# Antibody mutations at the surface of an AlpA family regulator

A tryptophan sits on a helix of the target, an AlpA family phage regulatory protein from Phyllobacteriaceae, with a methionine one turn before it and an arginine one turn after. The binder facing this site is an antibody Fv.

Target sequence: MQLKHNPPAAGNSNLAAPQSQSTTFLQARQVRDRYNVSDMTIWRWLREQDFPQPVYIGRLRFWRLSDIEEWEARQASKGAA

Starting design: VH: QVQLQESGPGLVKPSETLSLTCTVSGFSLINSMIHWVRQAPGKGLEWLGVINLEEDTTYNTPFTSRLTISVDTSKNQFSLKLSSVTAADTAVYYCARNSLKEYIHWGQGTLVTVSS VL: EIVLTQSPDFQSVTPKEKVTITCRASQSVGKYLHWYQQKPDQSPKLLIKHASTLVSGIPSRFSGSGSGTDFTLTINSLEAEDAATYYCQQTGSDVYTFGQGTKLEIK

Folding the sequences together gives this model.
Amino acid sequence: MQLKHNPPAAGNSNLAAPQSQSTTFLQARQVRDRYNVSDMTIWRWLREQDFPQPVYIGRLRFWRLSDIEEWEARQASKGAA
Amino acid sequence: QVQLQESGPGLVKPSETLSLTCTVSGFSLINSMIHWVRQAPGKGLEWLGVINLEEDTTYNTPFTSRLTISVDTSKNQFSLKLSSVTAADTAVYYCARNSLKEYIHWGQGTLVTVSS
Amino acid sequence: EIVLTQSPDFQSVTPKEKVTITCRASQSVGKYLHWYQQKPDQSPKLLIKHASTLVSGIPSRFSGSGSGTDFTLTINSLEAEDAATYYCQQTGSDVYTFGQGTKLEIK
Repeated sequence: MQLKHNPPAAGNSNLAAPQSQSTTFLQARQVRDRYNVSDMTIWRWLREQDFPQPVYIGRLRFWRLSDIEEWEARQASKGAA
Repeated sequence: QVQLQESGPGLVKPSETLSLTCTVSGFSLINSMIHWVRQAPGKGLEWLGVINLEEDTTYNTPFTSRLTISVDTSKNQFSLKLSSVTAADTAVYYCARNSLKEYIHWGQGTLVTVSS
Repeated sequence: EIVLTQSPDFQSVTPKEKVTITCRASQSVGKYLHWYQQKPDQSPKLLIKHASTLVSGIPSRFSGSGSGTDFTLTINSLEAEDAATYYCQQTGSDVYTFGQGTKLEIK
């Protein structure tokens, strides 16, 4: 089994700076699935780990993906300083 | 200023469904979780479950088949239904609210007696 | 389910003395362990959050310590109004649990 050596988006999509004209939002279910955690864990992170605050539309929570990625970068760097 | 008030029938017959309402005021439901806790007379505290604004619930394991927690945001009301009750379900029932920025706030509790 | 076992179940104590109550978790809860005080016919009152953080308005004679599985609540100079039942609670898992309680009485 051989995949093509050059998947179309993977090699360069991360090299292009994200343009401010597009904002991706994740719903609470997508955030839970991203980390494989329960909502109770998301609440602990909001309280204890400076997890990004959601935007509420009605009773539903939404997070900007850029805020999530920024938080992840901070978590990855905690041992580097 | 923050208030939680439990209400319900006080007396429930065995095998029936216990239904309680927690009416809340003085705070925004945004970033709130509402917990239900009970305490049998002379006994300790028992956590029953929690609901968030999106109606995601988590129930204590012994109650997963009998317990339903729900919310009506238009009335600022949270509800608990416990089916197939027995005398062991006699307790003071509390609702309690926590948020990201505030410590937990408890209602005053309401006694429910299960008796023939 | 994480079981919390408190010790002792009951203690009768002279005013001004130091009281120590322990809570042992069946598995690690990190610092997600809290202490409540409950007086007769009242709702529980949070004293200590996250193992050792004193809640605003709680007298400084109360303190908490520990992490992981072993936790301690200390009342450094007991006062008469401290007669109550004390509960530990863990919030380190999706299902919260309380300890069985420790009743303190004043001699």

Numbering runs sequentially along each chain and follows no antibody scheme. All structures and binding changes described here are computed, not measured.

At the start, heavy-chain M33 and L100 rest against the target's tryptophan, W43, while heavy-chain V50 and light-chain D94 and Y96 gather around target M40. Acidic residues in CDR-H2 pair with target R32, R59 and R61. Each candidate is made from, and compared with, the working design, which is the best one so far.

## 1. Light-chain Y32->F

Light-chain Y32->F is predicted to be harmless, with binding about the same. Phenylalanine in this CDR-L1 position lies against target R44 and E48 just as tyrosine does, which suggests that the hydroxyl adds little. The working design keeps tyrosine.

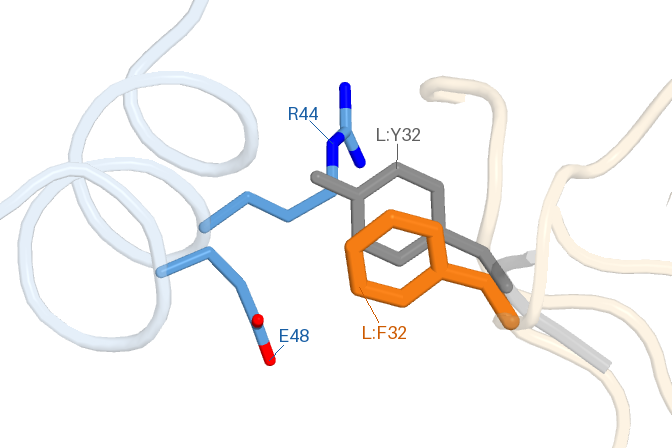
Light-chain Y32->F beside target R44 and E48, with the old side chain in gray, the new one in orange and target residues in blue. Dashes in these pictures mark polar contacts in a single prediction; the text goes by what most predictions agree on, which may be fewer bonds.

## 2. Light-chain D94->W

With light-chain D94->W, predicted affinity decreases. The CDR-L3 aspartate hydrogen-bonds to target S38 and touches M40, whereas the tryptophan cannot be placed reliably. An indole may be too large for this spot, though the uncertain structure cannot confirm it. Aspartate stays.

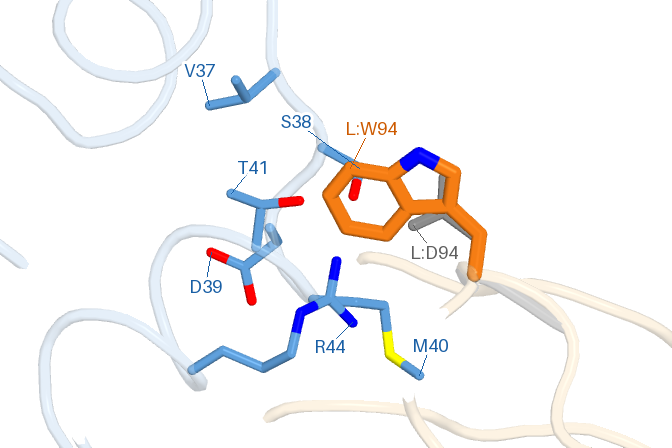
Light-chain D94->W, laid onto the earlier design's pose, near target S38, M40, T41 and R44.

## 3. Light-chain D94->L

The light-chain D94->L candidate is predicted to bind more weakly. Again, no dependable arrangement replaces the aspartate's contacts with target S38 and M40. Leucine and tryptophan both bring extra nonpolar bulk, a plausible shared cause. The mutation is dropped.

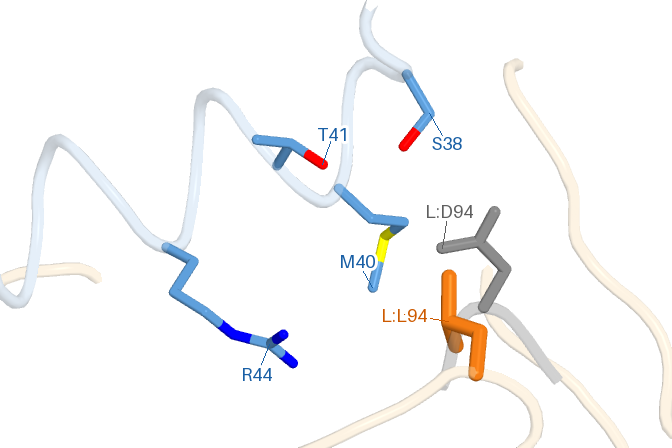
Light-chain D94->L with target S38, M40, T41 and R44.

## 4. Heavy-chain I30->T/M33->L

Heavy-chain I30->T/M33->L leaves predicted affinity about where it was. Within CDR-H1, threonine preserves the contact with target Y56 and adds a backbone hydrogen bond to it, while leucine takes over from methionine against target W43. The pair seems to do much the same job as the old residues, although opposing effects could cancel. Neither mutation is kept.

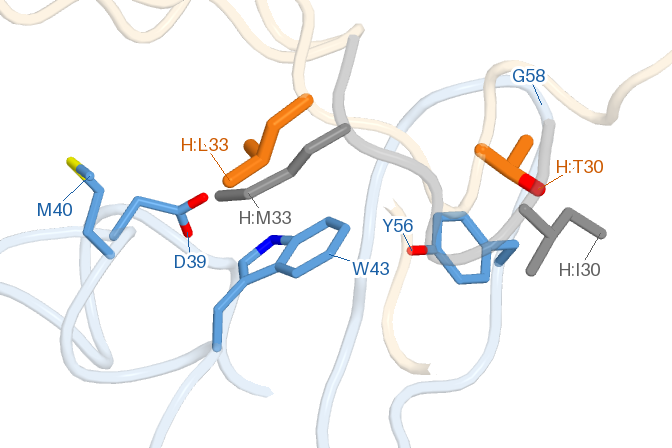
Heavy-chain I30->T/M33->L near target M40, W43 and Y56.

## 5. Heavy-chain E55->D

Heavy-chain E55->D is predicted to be tolerated, with no real change in binding. The CDR-H2 glutamate forms a salt bridge with target R59, but aspartate, shorter by a methylene, makes no lasting contact with the target. This ion pair therefore appears to be worth little, as is common when water competes for surface charges. The working design retains glutamate.

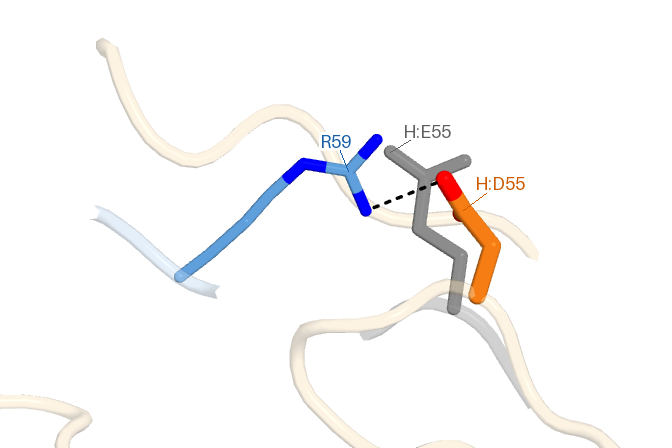
Heavy-chain E55->D and target R59.

## 6. Heavy-chain M33->Q

With heavy-chain M33->Q, the antibody is predicted to bind far more tightly. Glutamine lies against target W43 as methionine does, but ends in a polar amide. The new contact appears elsewhere, as heavy-chain N98 in CDR-H3 gains a hydrogen bond to target R47. The benefit may thus be indirect, with glutamine favoring an arrangement in which the asparagine reaches the arginine. This candidate becomes the working design.

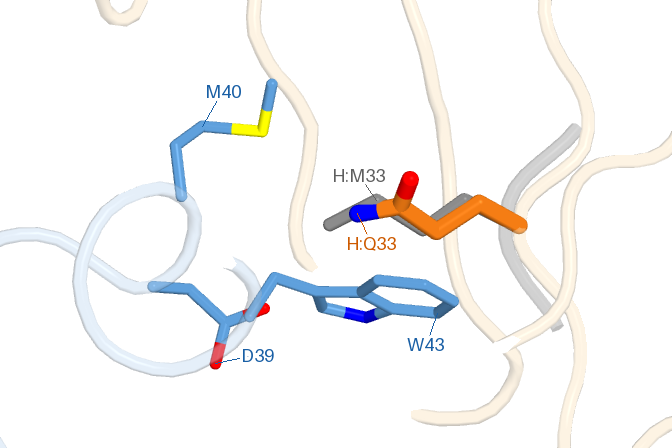
Heavy-chain M33->Q with target D39, M40 and W43.

## 7. Heavy-chain Q33->I

Heavy-chain Q33->I is predicted to be severely damaging. Isoleucine still meets target W43, but the hydrogen bond from heavy-chain N98 to target R47 disappears. In this background, touching the tryptophan seems insufficient, and glutamine's value probably lies in supporting that polar link. Glutamine remains.

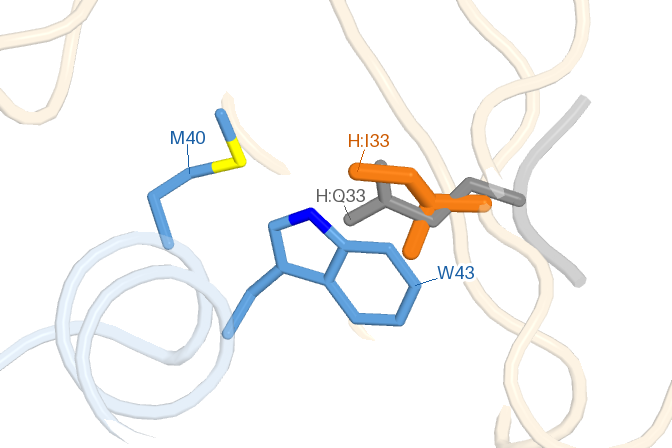
Heavy-chain Q33->I beside target M40 and W43.

## 8. Heavy-chain N98->E

On making heavy-chain N98->E, predicted affinity increases. Asparagine's hydrogen bond to target R47 gives way to a salt bridge, and the longer side chain also rests on target W43. Glutamate plausibly suits both neighbors, offering a carboxylate to the arginine and additional surface to the indole. The mutation is carried forward.

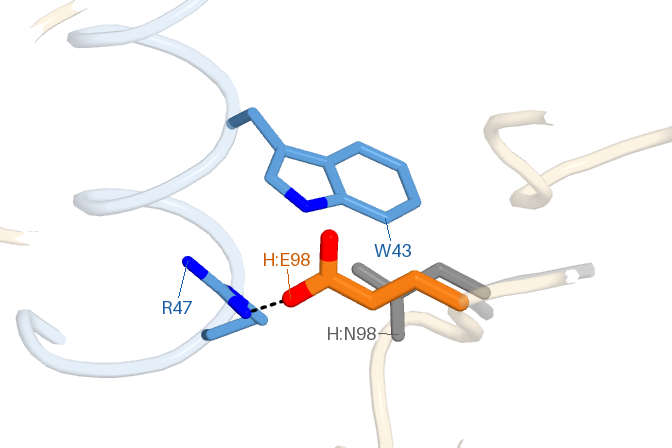
Heavy-chain N98->E with target W43 and R47.

## 9. Light-chain Y32->L

The light-chain Y32->L candidate is predicted to bind better. Tyrosine touches target R44 and E48, whereas leucine touches only E48, so the contacts alone do not explain the gain. Since phenylalanine makes no difference in the starting background, a smaller, nonaromatic side chain may simply fit more comfortably here. Leucine joins the working design.

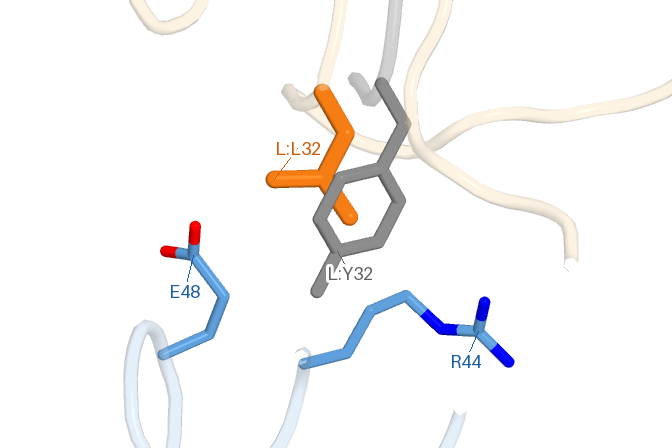
Light-chain Y32->L beside target R44 and E48.

## 10. Light-chain D94->V

Light-chain D94->V is predicted to be tolerated, without a gain. By now the aspartate has a salt bridge to target R44 as well as its contacts with S38 and M40. Valine keeps only the M40 contact, and light-chain S93 loses its backbone hydrogen bond to target R44, while light-chain L32 comes into contact with that arginine. This may offset the polar losses, and valine may be compact enough to fit where leucine and tryptophan seem not to, though the background has also changed. Aspartate is retained.

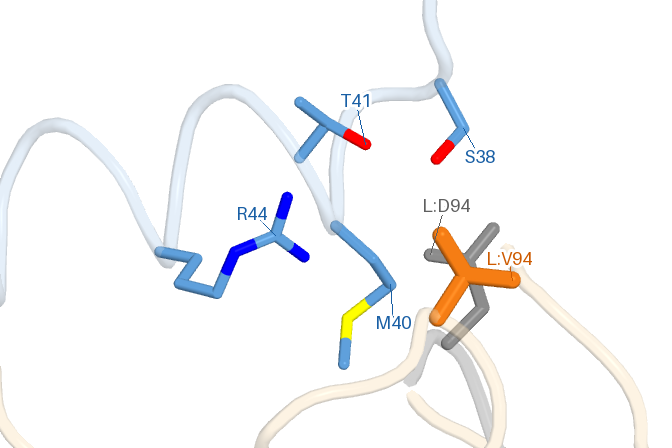
Light-chain D94->V among target S38, M40, T41 and R44.

## 11. Heavy-chain N31->G

After heavy-chain N31->G, predicted affinity is essentially unchanged. The CDR-H1 asparagine lies against target Y56 and hydrogen-bonds to it through both side chain and backbone, while glycine only grazes Y56 and W43. A new backbone hydrogen bond from heavy-chain S99 to target R47 may compensate, or the lost contacts may contribute little. The mutation is not adopted.

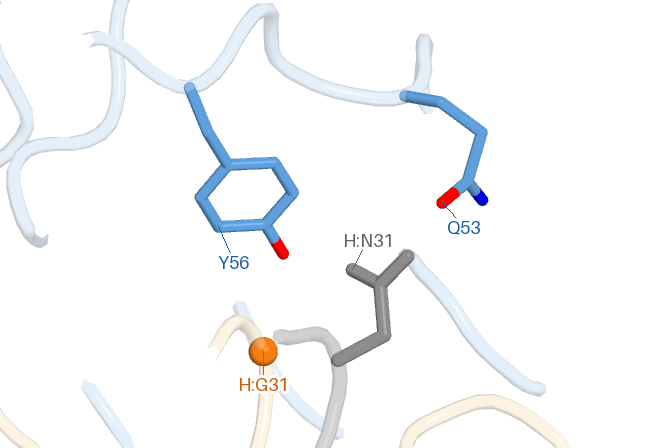
Heavy-chain N31->G near target Q53 and Y56.

## 12. Light-chain Y96->Q

Light-chain Y96->Q is predicted to be harmful. The CDR-L3 tyrosine presses against target M40, which glutamine scarcely reaches, and heavy-chain T58 also loses touch with that methionine. Aromatic rings are good partners for a thioether, so poorer enclosure of M40 is a likely cause. Tyrosine stays.

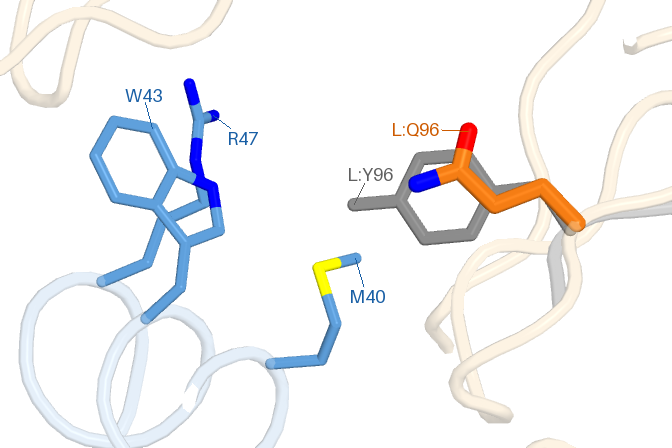
Light-chain Y96->Q with target M40, W43 and R47.

## 13. Heavy-chain V50->I

The heavy-chain V50->I candidate is predicted to bind worse. Both side chains contact target M40 from CDR-H2, so no lost interaction accounts for the result. Perhaps the space around the methionine is already snug and an extra carbon crowds it. The working design keeps valine.

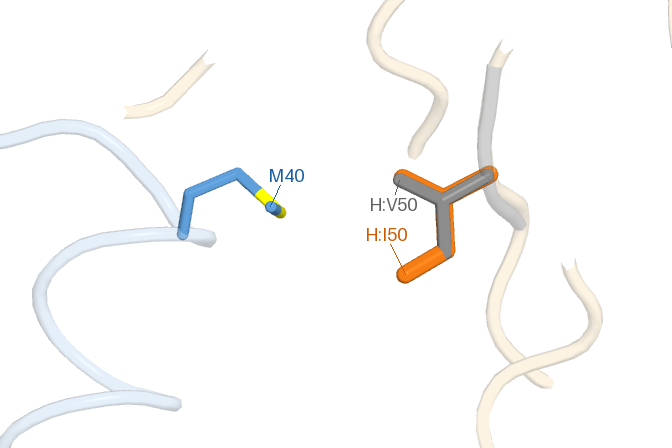
Heavy-chain V50->I and target M40.

## 14. Light-chain D94->N

Light-chain D94->N is predicted to be harmless, leaving binding about level. Asparagine preserves the contacts with target S38 and M40, trades the R44 salt bridge for a hydrogen bond, and bonds to the side chain and backbone of target T41. Light-chain S93 loses its backbone bond to target R44. Together with the valine result, this suggests that a negative charge is optional here. Aspartate remains in place.

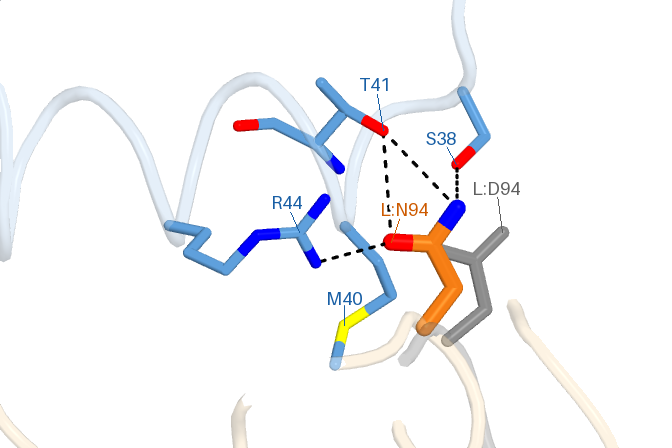
Light-chain D94->N among target S38, M40, T41 and R44.

## 15. Heavy-chain I30->L/Q33->I

Heavy-chain I30->L/Q33->I is predicted to be advantageous. Leucine maintains the contact with target Y56. Isoleucine gives up the hydrogen bond that glutamine now makes to target W43, but lies against both W43 and M40. Elsewhere, light-chain D94 gains a hydrogen bond to target T41, and light-chain H50 loses its close packing against target E48.

Heavy-chain Q33->I alone is predicted to be severely damaging in candidate 7, where heavy-chain position 98 is asparagine. Glutamate there may hold target R47 without help, freeing position 33 for a nonpolar residue. However, the two mutations arrive together and light-chain position 32 has changed too, so neither can take the credit alone. Both enter the working design.

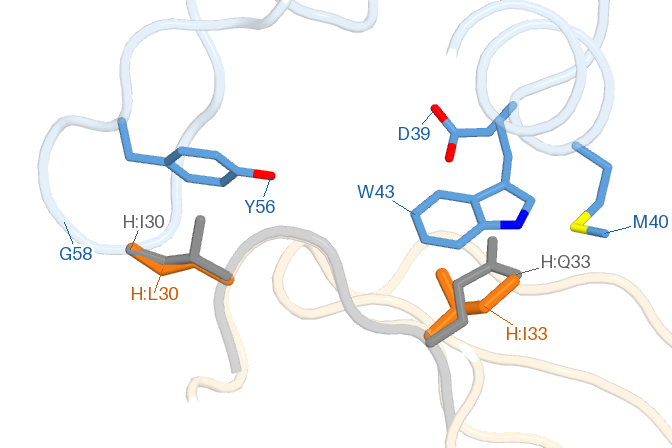
Heavy-chain I30->L/Q33->I near target M40, W43 and Y56.

## 16. Heavy-chain S32->V

With heavy-chain S32->V, predicted affinity holds about steady. Serine and valine alike only brush target W43, which suggests that this CDR-H1 position is peripheral. Heavy-chain L53 loses a backbone hydrogen bond to target R59 at no evident cost. Serine is kept.

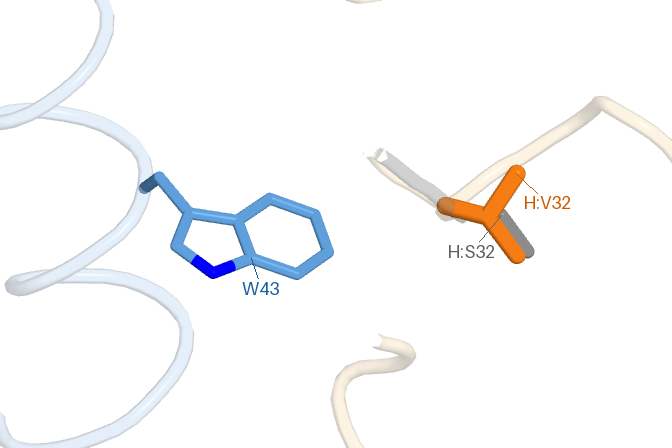
Heavy-chain S32->V and target W43.

## The final design and what the target wants

The best design overall is candidate 15, which is predicted to bind far better than the start and has a confidently modelled interface. It carries heavy-chain I30->L/M33->I/N98->E and light-chain Y32->L.

Final design: VH: QVQLQESGPGLVKPSETLSLTCTVSGFSLLNSIIHWVRQAPGKGLEWLGVINLEEDTTYNTPFTSRLTISVDTSKNQFSLKLSSVTAADTAVYYCARESLKEYIHWGQGTLVTVSS VL: EIVLTQSPDFQSVTPKEKVTITCRASQSVGKLLHWYQQKPDQSPKLLIKHASTLVSGIPSRFSGSGSGTDFTLTINSLEAEDAATYYCQQTGSDVYTFGQGTKLEIK

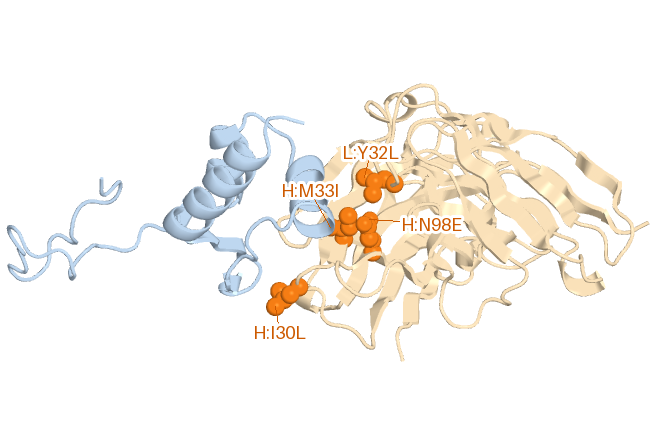
The whole final complex, with the target in pale blue, the binder in pale orange and side chains that differ from the start as orange spheres.

The predictions favor a binder centered on target M40, W43 and R47. Glutamate at heavy-chain 98 pairs with the arginine and meets the tryptophan, with heavy-chain L100 lying against both. Around the methionine, they favor an aromatic ring at light-chain 96 and a small branched valine at heavy-chain 50. The preference at heavy-chain 33 depends on its company: glutamine alongside N98, or isoleucine together with L30 and E98.

At the edges, leucine is preferred to tyrosine at light-chain 32, opposite target E48, and light-chain 94 accepts compact aspartate, asparagine or valine. Heavy-chain 31, 32 and 55 tolerate the substitutions tried. Heavy-chain E54 and D56 supply salt bridges to target arginines, though no candidate tests their worth.

The predictions argue against bulky nonpolar residues at light-chain 94, isoleucine at heavy-chain 33 while position 98 is asparagine, and disturbing the surroundings of target M40 by enlarging heavy-chain V50 or removing the ring of light-chain Y96.